The starting design is a nanobody that lays all three CDR loops against a largely helical surface of its target, an antibiotic biosynthesis monooxygenase from Streptomyces.

Target sequence: MKVRDGCAEAFERTWRDAAAMTSDYPGALAQTMLRSPDDPLRYTITADWDSRENLAKYQLSEDRKALSATLDQLRESATKSLLDVVAHIGSSTASTTKGTVGT

Starting nanobody: EVQLVESGGGTVQPGGSLRLSCEVSGTSGTILTVGWDRQAPGKQRELVATIIAGSATLYADSVKGRFAISRDKDKNTVYLEMNNLKPEDTAVYYCDVRALTGGRRGAAHSWGQGTQVTVSS

Modelled complex:
């Protein structure tokens, strides 16, 4: 995602508030916001879900619609992709049966 | 349920000023945006001004430099100060809110009943 000049603080705040609420949706596992070290207006958001079904229910929700509309006012562009988790290696003992990446 | 009560509309002469107010209540979650839309007879509703995440402001090009939006967080009230009003500003002005529902029933995007602003030439 490319955030509009002067909108980074509002973009991050909007996302943080929405992500706290999204974490209470059935099947939400983890969410991460990343910023390019080379372009302070270029962001990547990842979201891990336990199933495609639970992601789809959230994507049709009023909260997702409001969040998307709000972020669109603060960004120039966004791309989305859906990915299956093939492997996850880290210090966590948690496991996921399915995950996704999107914005 | 979100409730929005607009006030402050009226009739003024060109070059005049008005201050619109919107009291926001009944939110069960975080307010993402709060602002003002307007609709003139026979025209589509258009965004006038909005506050995003309590800090970023956006204005329609037609009102930049003449209108100012602000929020009193203590009273949960949003204001639109309209200066140097023109006949083309004549419209019904709606308070407009997007607020997270937390998965609860209800719309995340709400409008009030509107307040009439008339600028007579």
């Amino acid at each position: 995602m490319k955030v509009r000049d002067g909108c980074a603080e509002a973009f991050e705040r909007t996302w943080r508030d929405a992500a706290a609420m999204t974490s209470d949706y059935p099947g939400a596992l983890a969410q991460t916001m990343l910023r390019s070290p080379d372009d302070p207006l270029r962001y990547t958001i990842t979201a891990d879900w336990d199933s495609r079904e639970n992601l789809a229910k959230y994507q049709l929700s009023e909260d997702r619609k409001a969040l998307s509309a709000t972020l669109d006012q603060l960004r120039e562009s966004a791309t989305k992709s859906l990915l299956d988790v093939v492997a996850h290696i880290g210090s966590s003992t948690a496991s996921t049966t399915k995950g996704t990446v999107g914005t | 349920e979100v409730q929005l009560v607009e006030s402050g509309g009226g009739t003024v002469q060109p070059g005049g000023s008005l201050r619109l107010s919107c009291e926001v209540s009944g939110t069960s979650g975080t307010i993402l945006t709060v602002g003002w839309d307007r609709q003139a007879p026979g025209k589509q509703r258009e965004l006038v001004a909005t506050i995003i995440a309590g800090s970023a402001t956006l204005y329609a090009d037609s009102v930049k430099g003449r209108f100012a939006i602000s929020r009193d967080k203590d009273k949960n009230t949003v204001y639109l100060e309209m200066n140097n009003l023109k006949p083309e500003d004549t419209a019904v002005y709606y308070c407009d809110v997007r607020a997270l529902t937390g998965g609860r029933r209800g719309a995340a995007h709400s409008w009030g009943q509107g307040t009439q602003v008339t600028v007579s030439s």

Numbering is sequential along each chain and follows no antibody scheme. In CDR1, T30 meets target D17, while L32 and T33 rest against target T70. CDR2 reaches target A10, R13, Q73 and L74. In CDR3, L100 sits against target A18 and M21, and the backbone of T101, G102 and G103 hydrogen-bonds to target D63. All structures and binding outcomes here are computer predictions, not measurements.

What impact does A56F have on binding, given that A56 in CDR2 only grazes target A10 and L74? Predicted strength increases, and this variant becomes the parent, the design on which further mutations are made. The ring lies against target C7, A10 and L74, probably covering a nonpolar patch that alanine leaves open, although binder A53 loses its hydrogen bond to target R13.

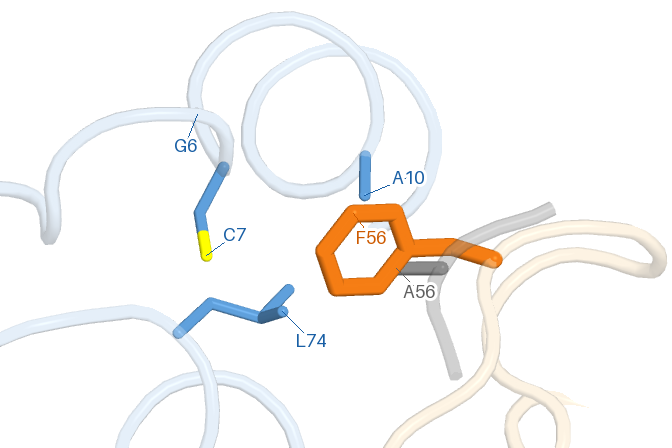
A56F beside target C7, A10 and L74, with the old side chain gray, the new one orange and target residues blue. Each close-up shows one of several predicted models, with close polar atoms joined by dashes; a bond that most other predictions lack is treated as absent in the text.

What is the outcome of A108S, where the CDR3 alanine leans on target E62? A predicted reduction, so the parent stays. Serine adds hydrogen bonds to E62, while binder L32 loses touch with target L67. The new bonds may not repay the cost of taking polar groups out of water.

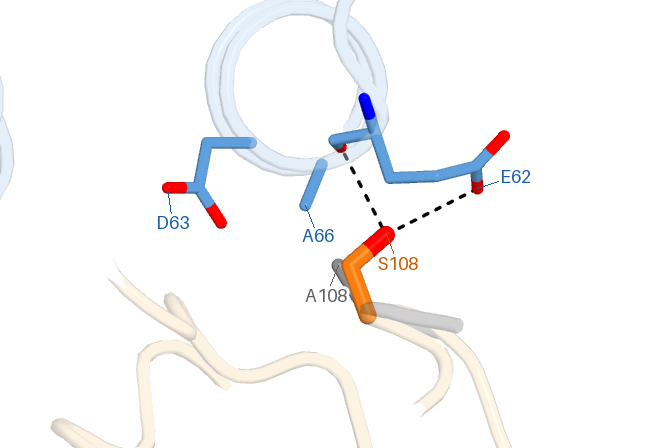
A108S beside target E62, D63 and A66.

Binder R98 touches target A66 and A69, L100 touches A18, M21 and D63, G103 bonds to Y25 and D63, and A107 skims E62. Would R98G+L100V+G103V+A107K bind any differently from the parent? Yes, far more weakly by prediction. The variant cannot be placed reliably on the target, so no contacts single out a culprit among these CDR3 mutations.

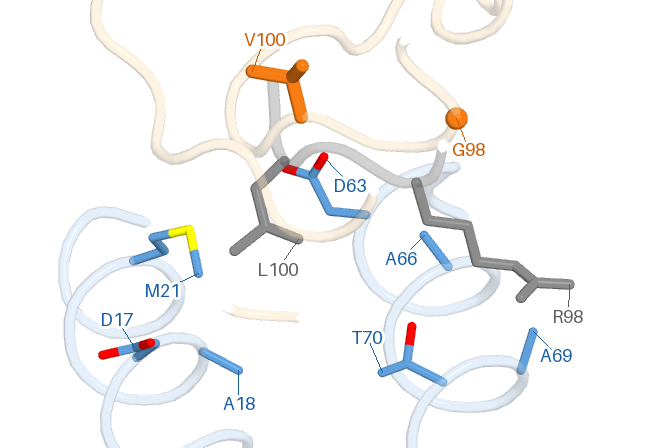
L100V and R98G with target A18, M21, D63, A66 and A69.

Binder T30 meets target D17, A53 meets R13 and L58 meets Q73, while S55 has no lasting partner. What would you expect T30S+A53G+S55V+L58E to do to binding? Strengthen it, the prediction says, and this becomes the parent. V55 nestles against target E9, A10 and R13, and E58 forms a salt bridge with target R4. S30 still meets D17, G53 makes only light contact, and binder R98 and A108 gain hydrogen bonds to target Q73 and E62, respectively. The added nonpolar surface and charge pairing plausibly help, but no mutation is isolated.

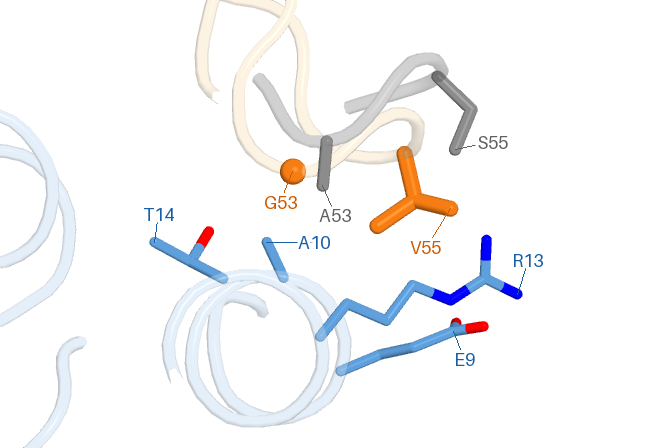
A53G and S55V with target E9, A10, R13 and T14.

How does F56L affect binding, with the parent's ring resting on target C7 and L74? Predicted strength is about the same, and F56 is kept. Leucine holds C7 and trades L74 for A10, suggesting that this patch does not strictly need an aromatic ring.

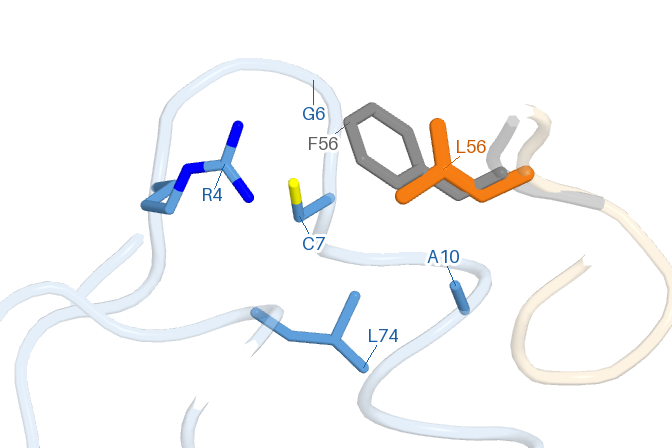
F56L beside target C7, A10 and L74.

What comes of A108S now that the alanine both touches target E62 and bonds to it through its backbone? No meaningful shift is predicted, and the parent stands. Serine keeps those contacts and adds a side-chain hydrogen bond. The same mutation hurt earlier, so its effect seems to depend on the surrounding sequence.

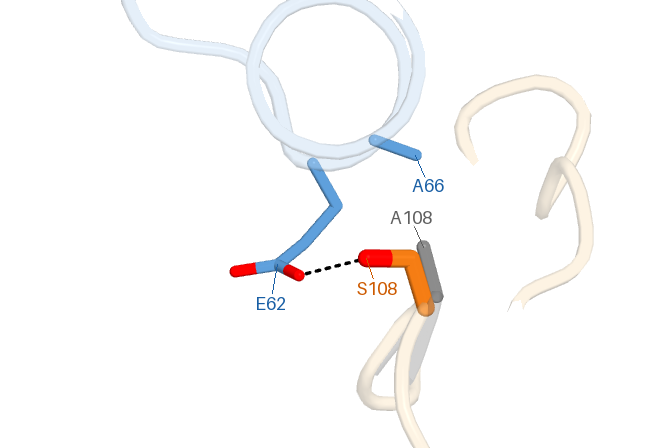
A108S beside target E62 and A66.

Would G103Y, at a glycine whose backbone bonds to target Y25 and D63, change how the nanobody binds? Yes, it is predicted to bind much more weakly. Tyrosine touches target Y25 and P26, but the glycine's hydrogen bonds vanish, as does the one from binder A108 to target E62. Glycine probably permits a loop shape that a bulky residue cannot adopt.

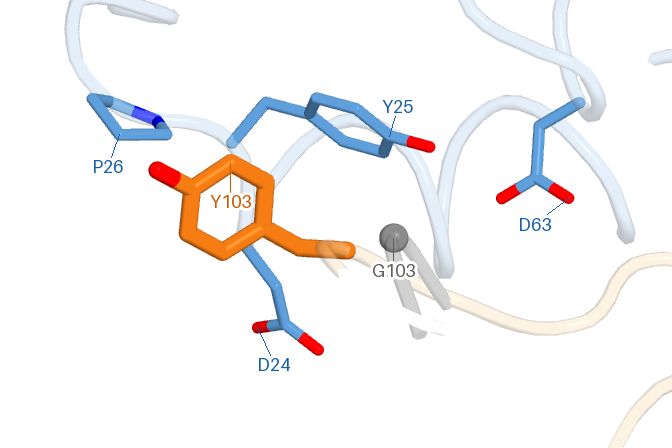
G103Y with target Y25, P26 and D63.

What might S30L+F56I do, given that S30 adjoins target D17 and F56 covers C7 and L74? Probably weaken binding greatly, according to the model. L30 additionally reaches target A18, and I56 adds A10, but binder V55 loses target E9 and A108 loses its bond to E62. The new shapes may nudge neighbouring loops out of position.

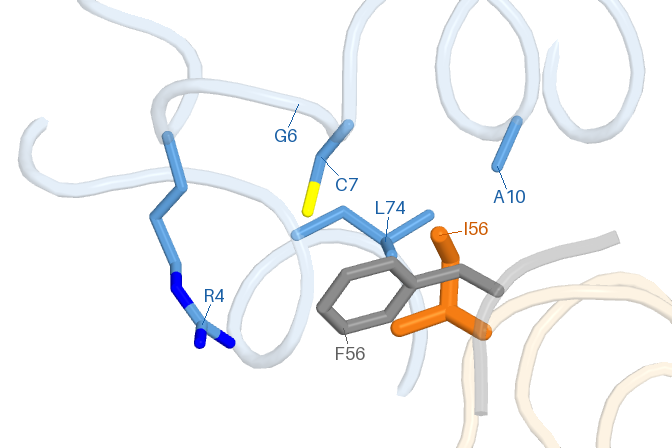
F56I beside target C7, A10 and L74.

Binder L32 lies on target A66 and T70, I52 on Q73 and L74, and V55 on E9, A10 and R13, while G103 bonds to Y25 and D63. What is the impact of L32S+I52Y+V55R+G103V? Predicted strength falls sharply, and no dependable binding position emerges. Losing the glycine or placing arginine near the positive target R13 could each contribute.

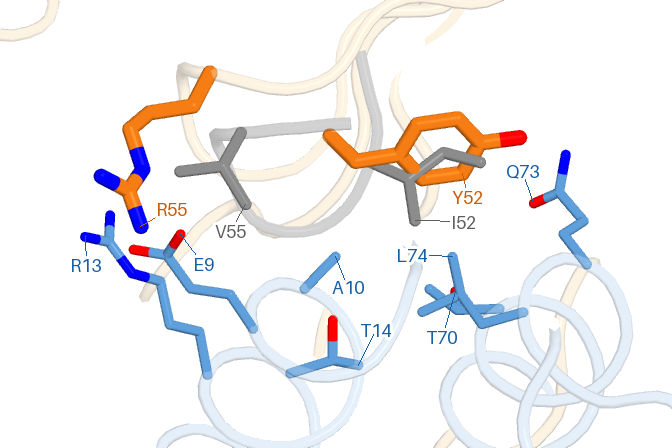
I52Y and V55R laid onto the parent's pose, with target E9, R13, Q73 and L74.

Binder S28 has no stable contact, V55 and F56 cover target C7, E9, A10, R13 and L74, and R98 touches A66 and A69 and bonds to Q73. What is the outcome of S28R+V55I+F56I+R98G? A large predicted reduction, with no trustworthy structure to explain it. Removing the long R98 side chain is a suspect, though the mutations cannot be separated.

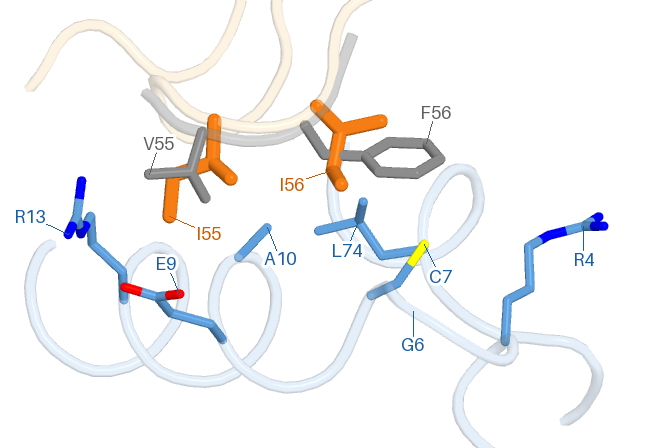
F56I and V55I with target C7, E9, A10, R13 and L74.

Would I52V+G106H bind differently, given that I52 touches target Q73 and L74 and G106 brushes E62? No, essentially no differently in the prediction, so the parent is retained. The shorter valine keeps only L74, H106 stays peripheral, and binder R98 gains a hydrogen bond to target T70. Small losses and gains may cancel.

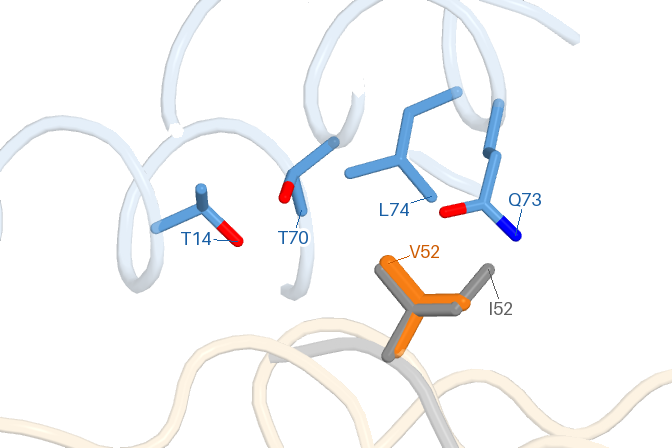
I52V beside target T70, Q73 and L74.

Binder S30 meets target D17, I52 and F56 share L74, and T101 bonds to D63. What would you expect of S30R+I52W+F56S+T101K? Much weaker predicted binding. The model finds no convincing arrangement, perhaps because the variant crowds in large side chains while removing a useful ring.

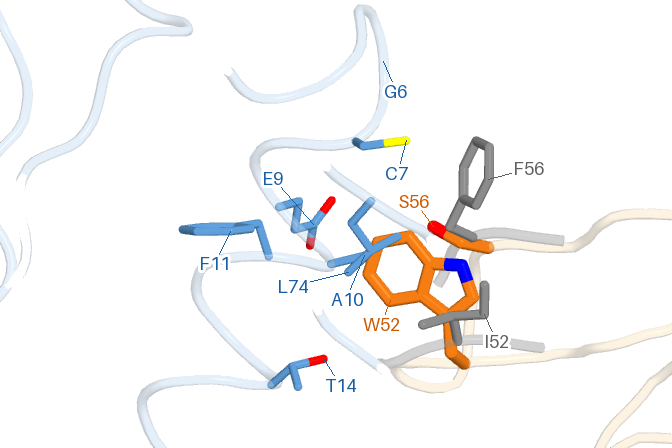
I52W and F56S overlaid on the parent's pose, with target C7, A10, T14 and L74.

How does S28K+L100I affect binding, when S28 has no steady partner and L100 sits among target A18, M21 and D63? Predicted strength drops steeply. K28 remains unengaged and I100 keeps the same neighbours, although binder A108 loses its bond to target E62. These contacts do little to explain so large a fall.

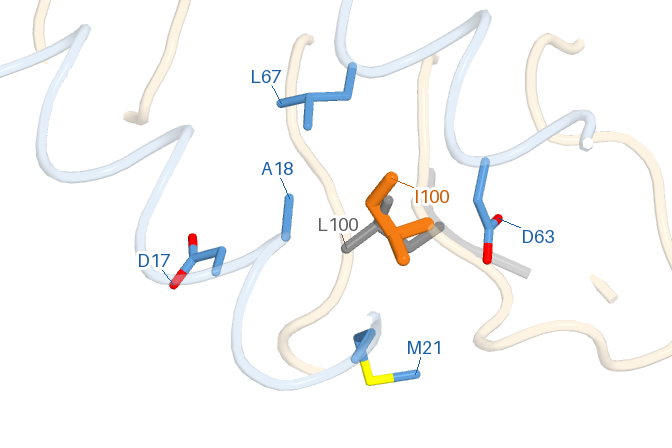
L100I among target A18, M21 and D63.

Binder G54 lacks a regular contact, F56 rests on target C7 and L74, and T101 and G102 bond to D63. What results from G54A+F56Y+T101S+G102R? A large predicted reduction. Y56 hydrogen-bonds to target R4, R102 touches M21 and forms a salt bridge with D24, and the D63 bonds survive, while binder A108 loses its bond to target E62. Replacing the glycines may strain the loops more than the new contacts can offset.

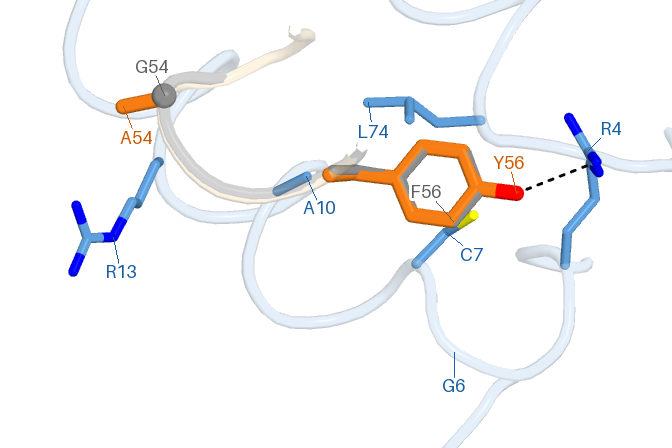
F56Y and G54A with target R4, C7, R13 and L74.

Would S30L+T101S alter binding, with S30 against target D17 and T101 bonded to D63? Yes, it is predicted to be far weaker. S101 keeps its bonds and L30 extends to target A18, while binder L32 shifts from target A66 to L67 and A108 loses its E62 bond. Both S30L variants fare badly, which hints at crowding without isolating it.

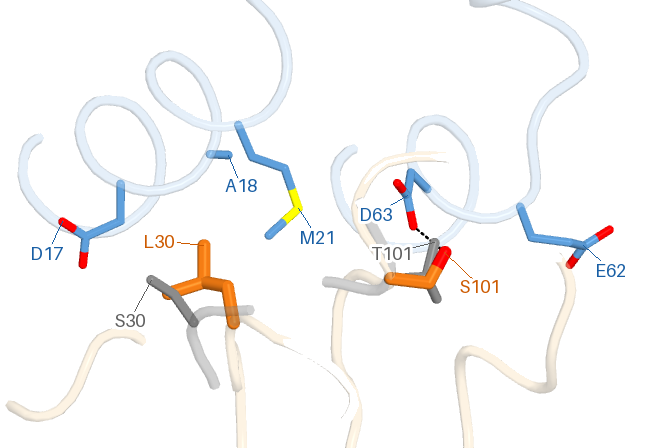
T101S and S30L with target D17, A18 and D63.

What might G106E+A108S do, where G106 skims target E62 and A108 touches and bonds to it? Probably strengthen binding, by prediction, and this variant is carried forward. S108 adds a side-chain hydrogen bond to E62, and binder R98 gains one to target T70. A108S alone was neutral on this parent, which points to G106E or the pairing. E106 hardly reaches E62, so its contacts leave the gain unexplained.

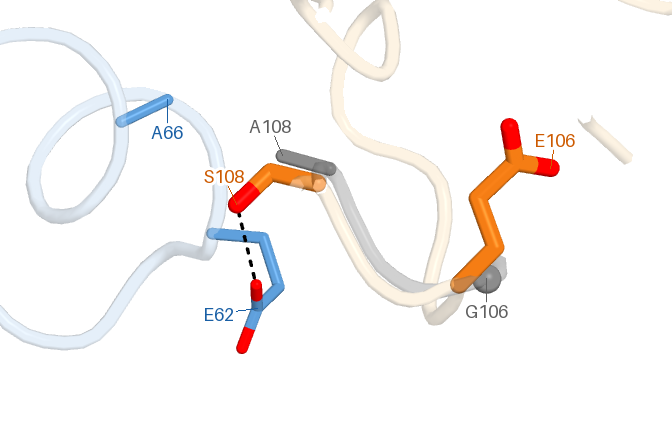
A108S and G106E beside target E62 and A66.

What impact does F56I have by itself, with the ring now against target G6, C7 and L74? Predicted strength decreases, and F56 stays. Isoleucine loses G6, binder V55 slips off target E9 and R13, and R98 loses its T70 bond. Since leucine was tolerated on an earlier parent, branching next to the backbone may be what fits poorly.

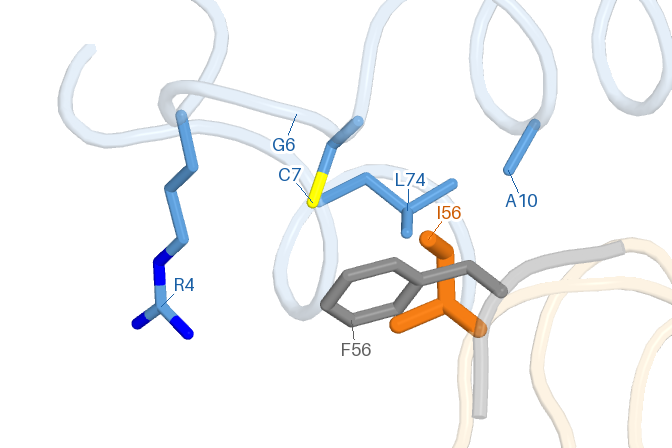
F56I with target G6, C7 and L74.

What is the outcome of S30I, at the serine adjoining target D17? A large predicted reduction. Isoleucine still touches D17, so the contacts show no cause. A bulky nonpolar group may sit badly beside that charged carboxylate, and poor tolerance of bulk would also fit the leucine and arginine variants.

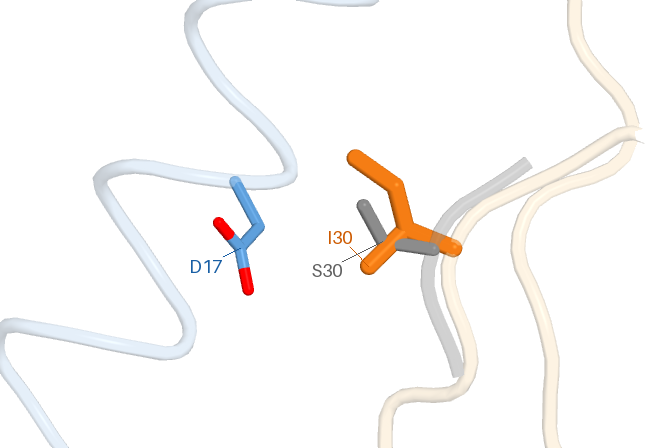
S30I beside target D17.

The best design carries T30S+A53G+S55V+A56F+L58E+G106E+A108S. It is predicted to bind far better than the start, with a confidently modelled interface.

Final sequence: EVQLVESGGGTVQPGGSLRLSCEVSGTSGSILTVGWDRQAPGKQRELVATIIGGVFTEYADSVKGRFAISRDKDKNTVYLEMNNLKPEDTAVYYCDVRALTGGRREASHSWGQGTQVTVSS

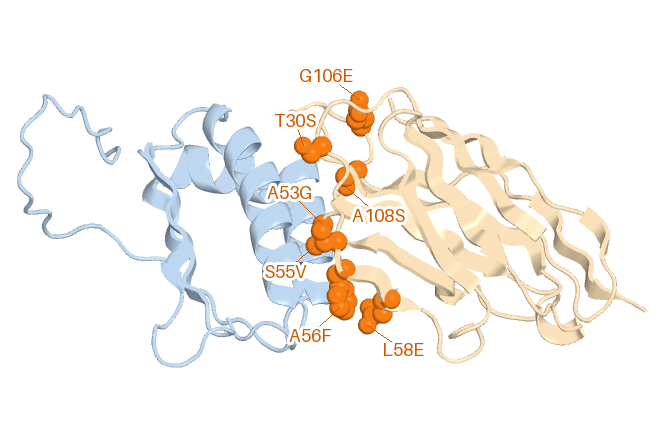
The final complex, with the target pale blue, the binder pale orange and side chains that differ from the start as orange spheres.

Against this target, the predictions favor a CDR2 with a nonpolar face: phenylalanine or leucine at 56 for the patch around target C7, and isoleucine or perhaps valine at 52 for L74. V55 against target E9, A10 and R13 and an acidic residue at 58 opposite R4 are favored as part of a group. In CDR1, they favor a small polar residue at 30, with L32 and T33 kept against target T70. In CDR3, they favor retaining R98 along target A66 to Q73, L100 against A18 and M21, and the T101, G102 and G103 backbone around D63. S108 bonds to target E62 but appears in an improvement only alongside E106.

The clearest things to avoid are bulk at binder position 30, tyrosine in place of G103 and isoleucine at 56. Extra contacts alone do not reliably improve predicted binding, especially when they displace backbone hydrogen bonds.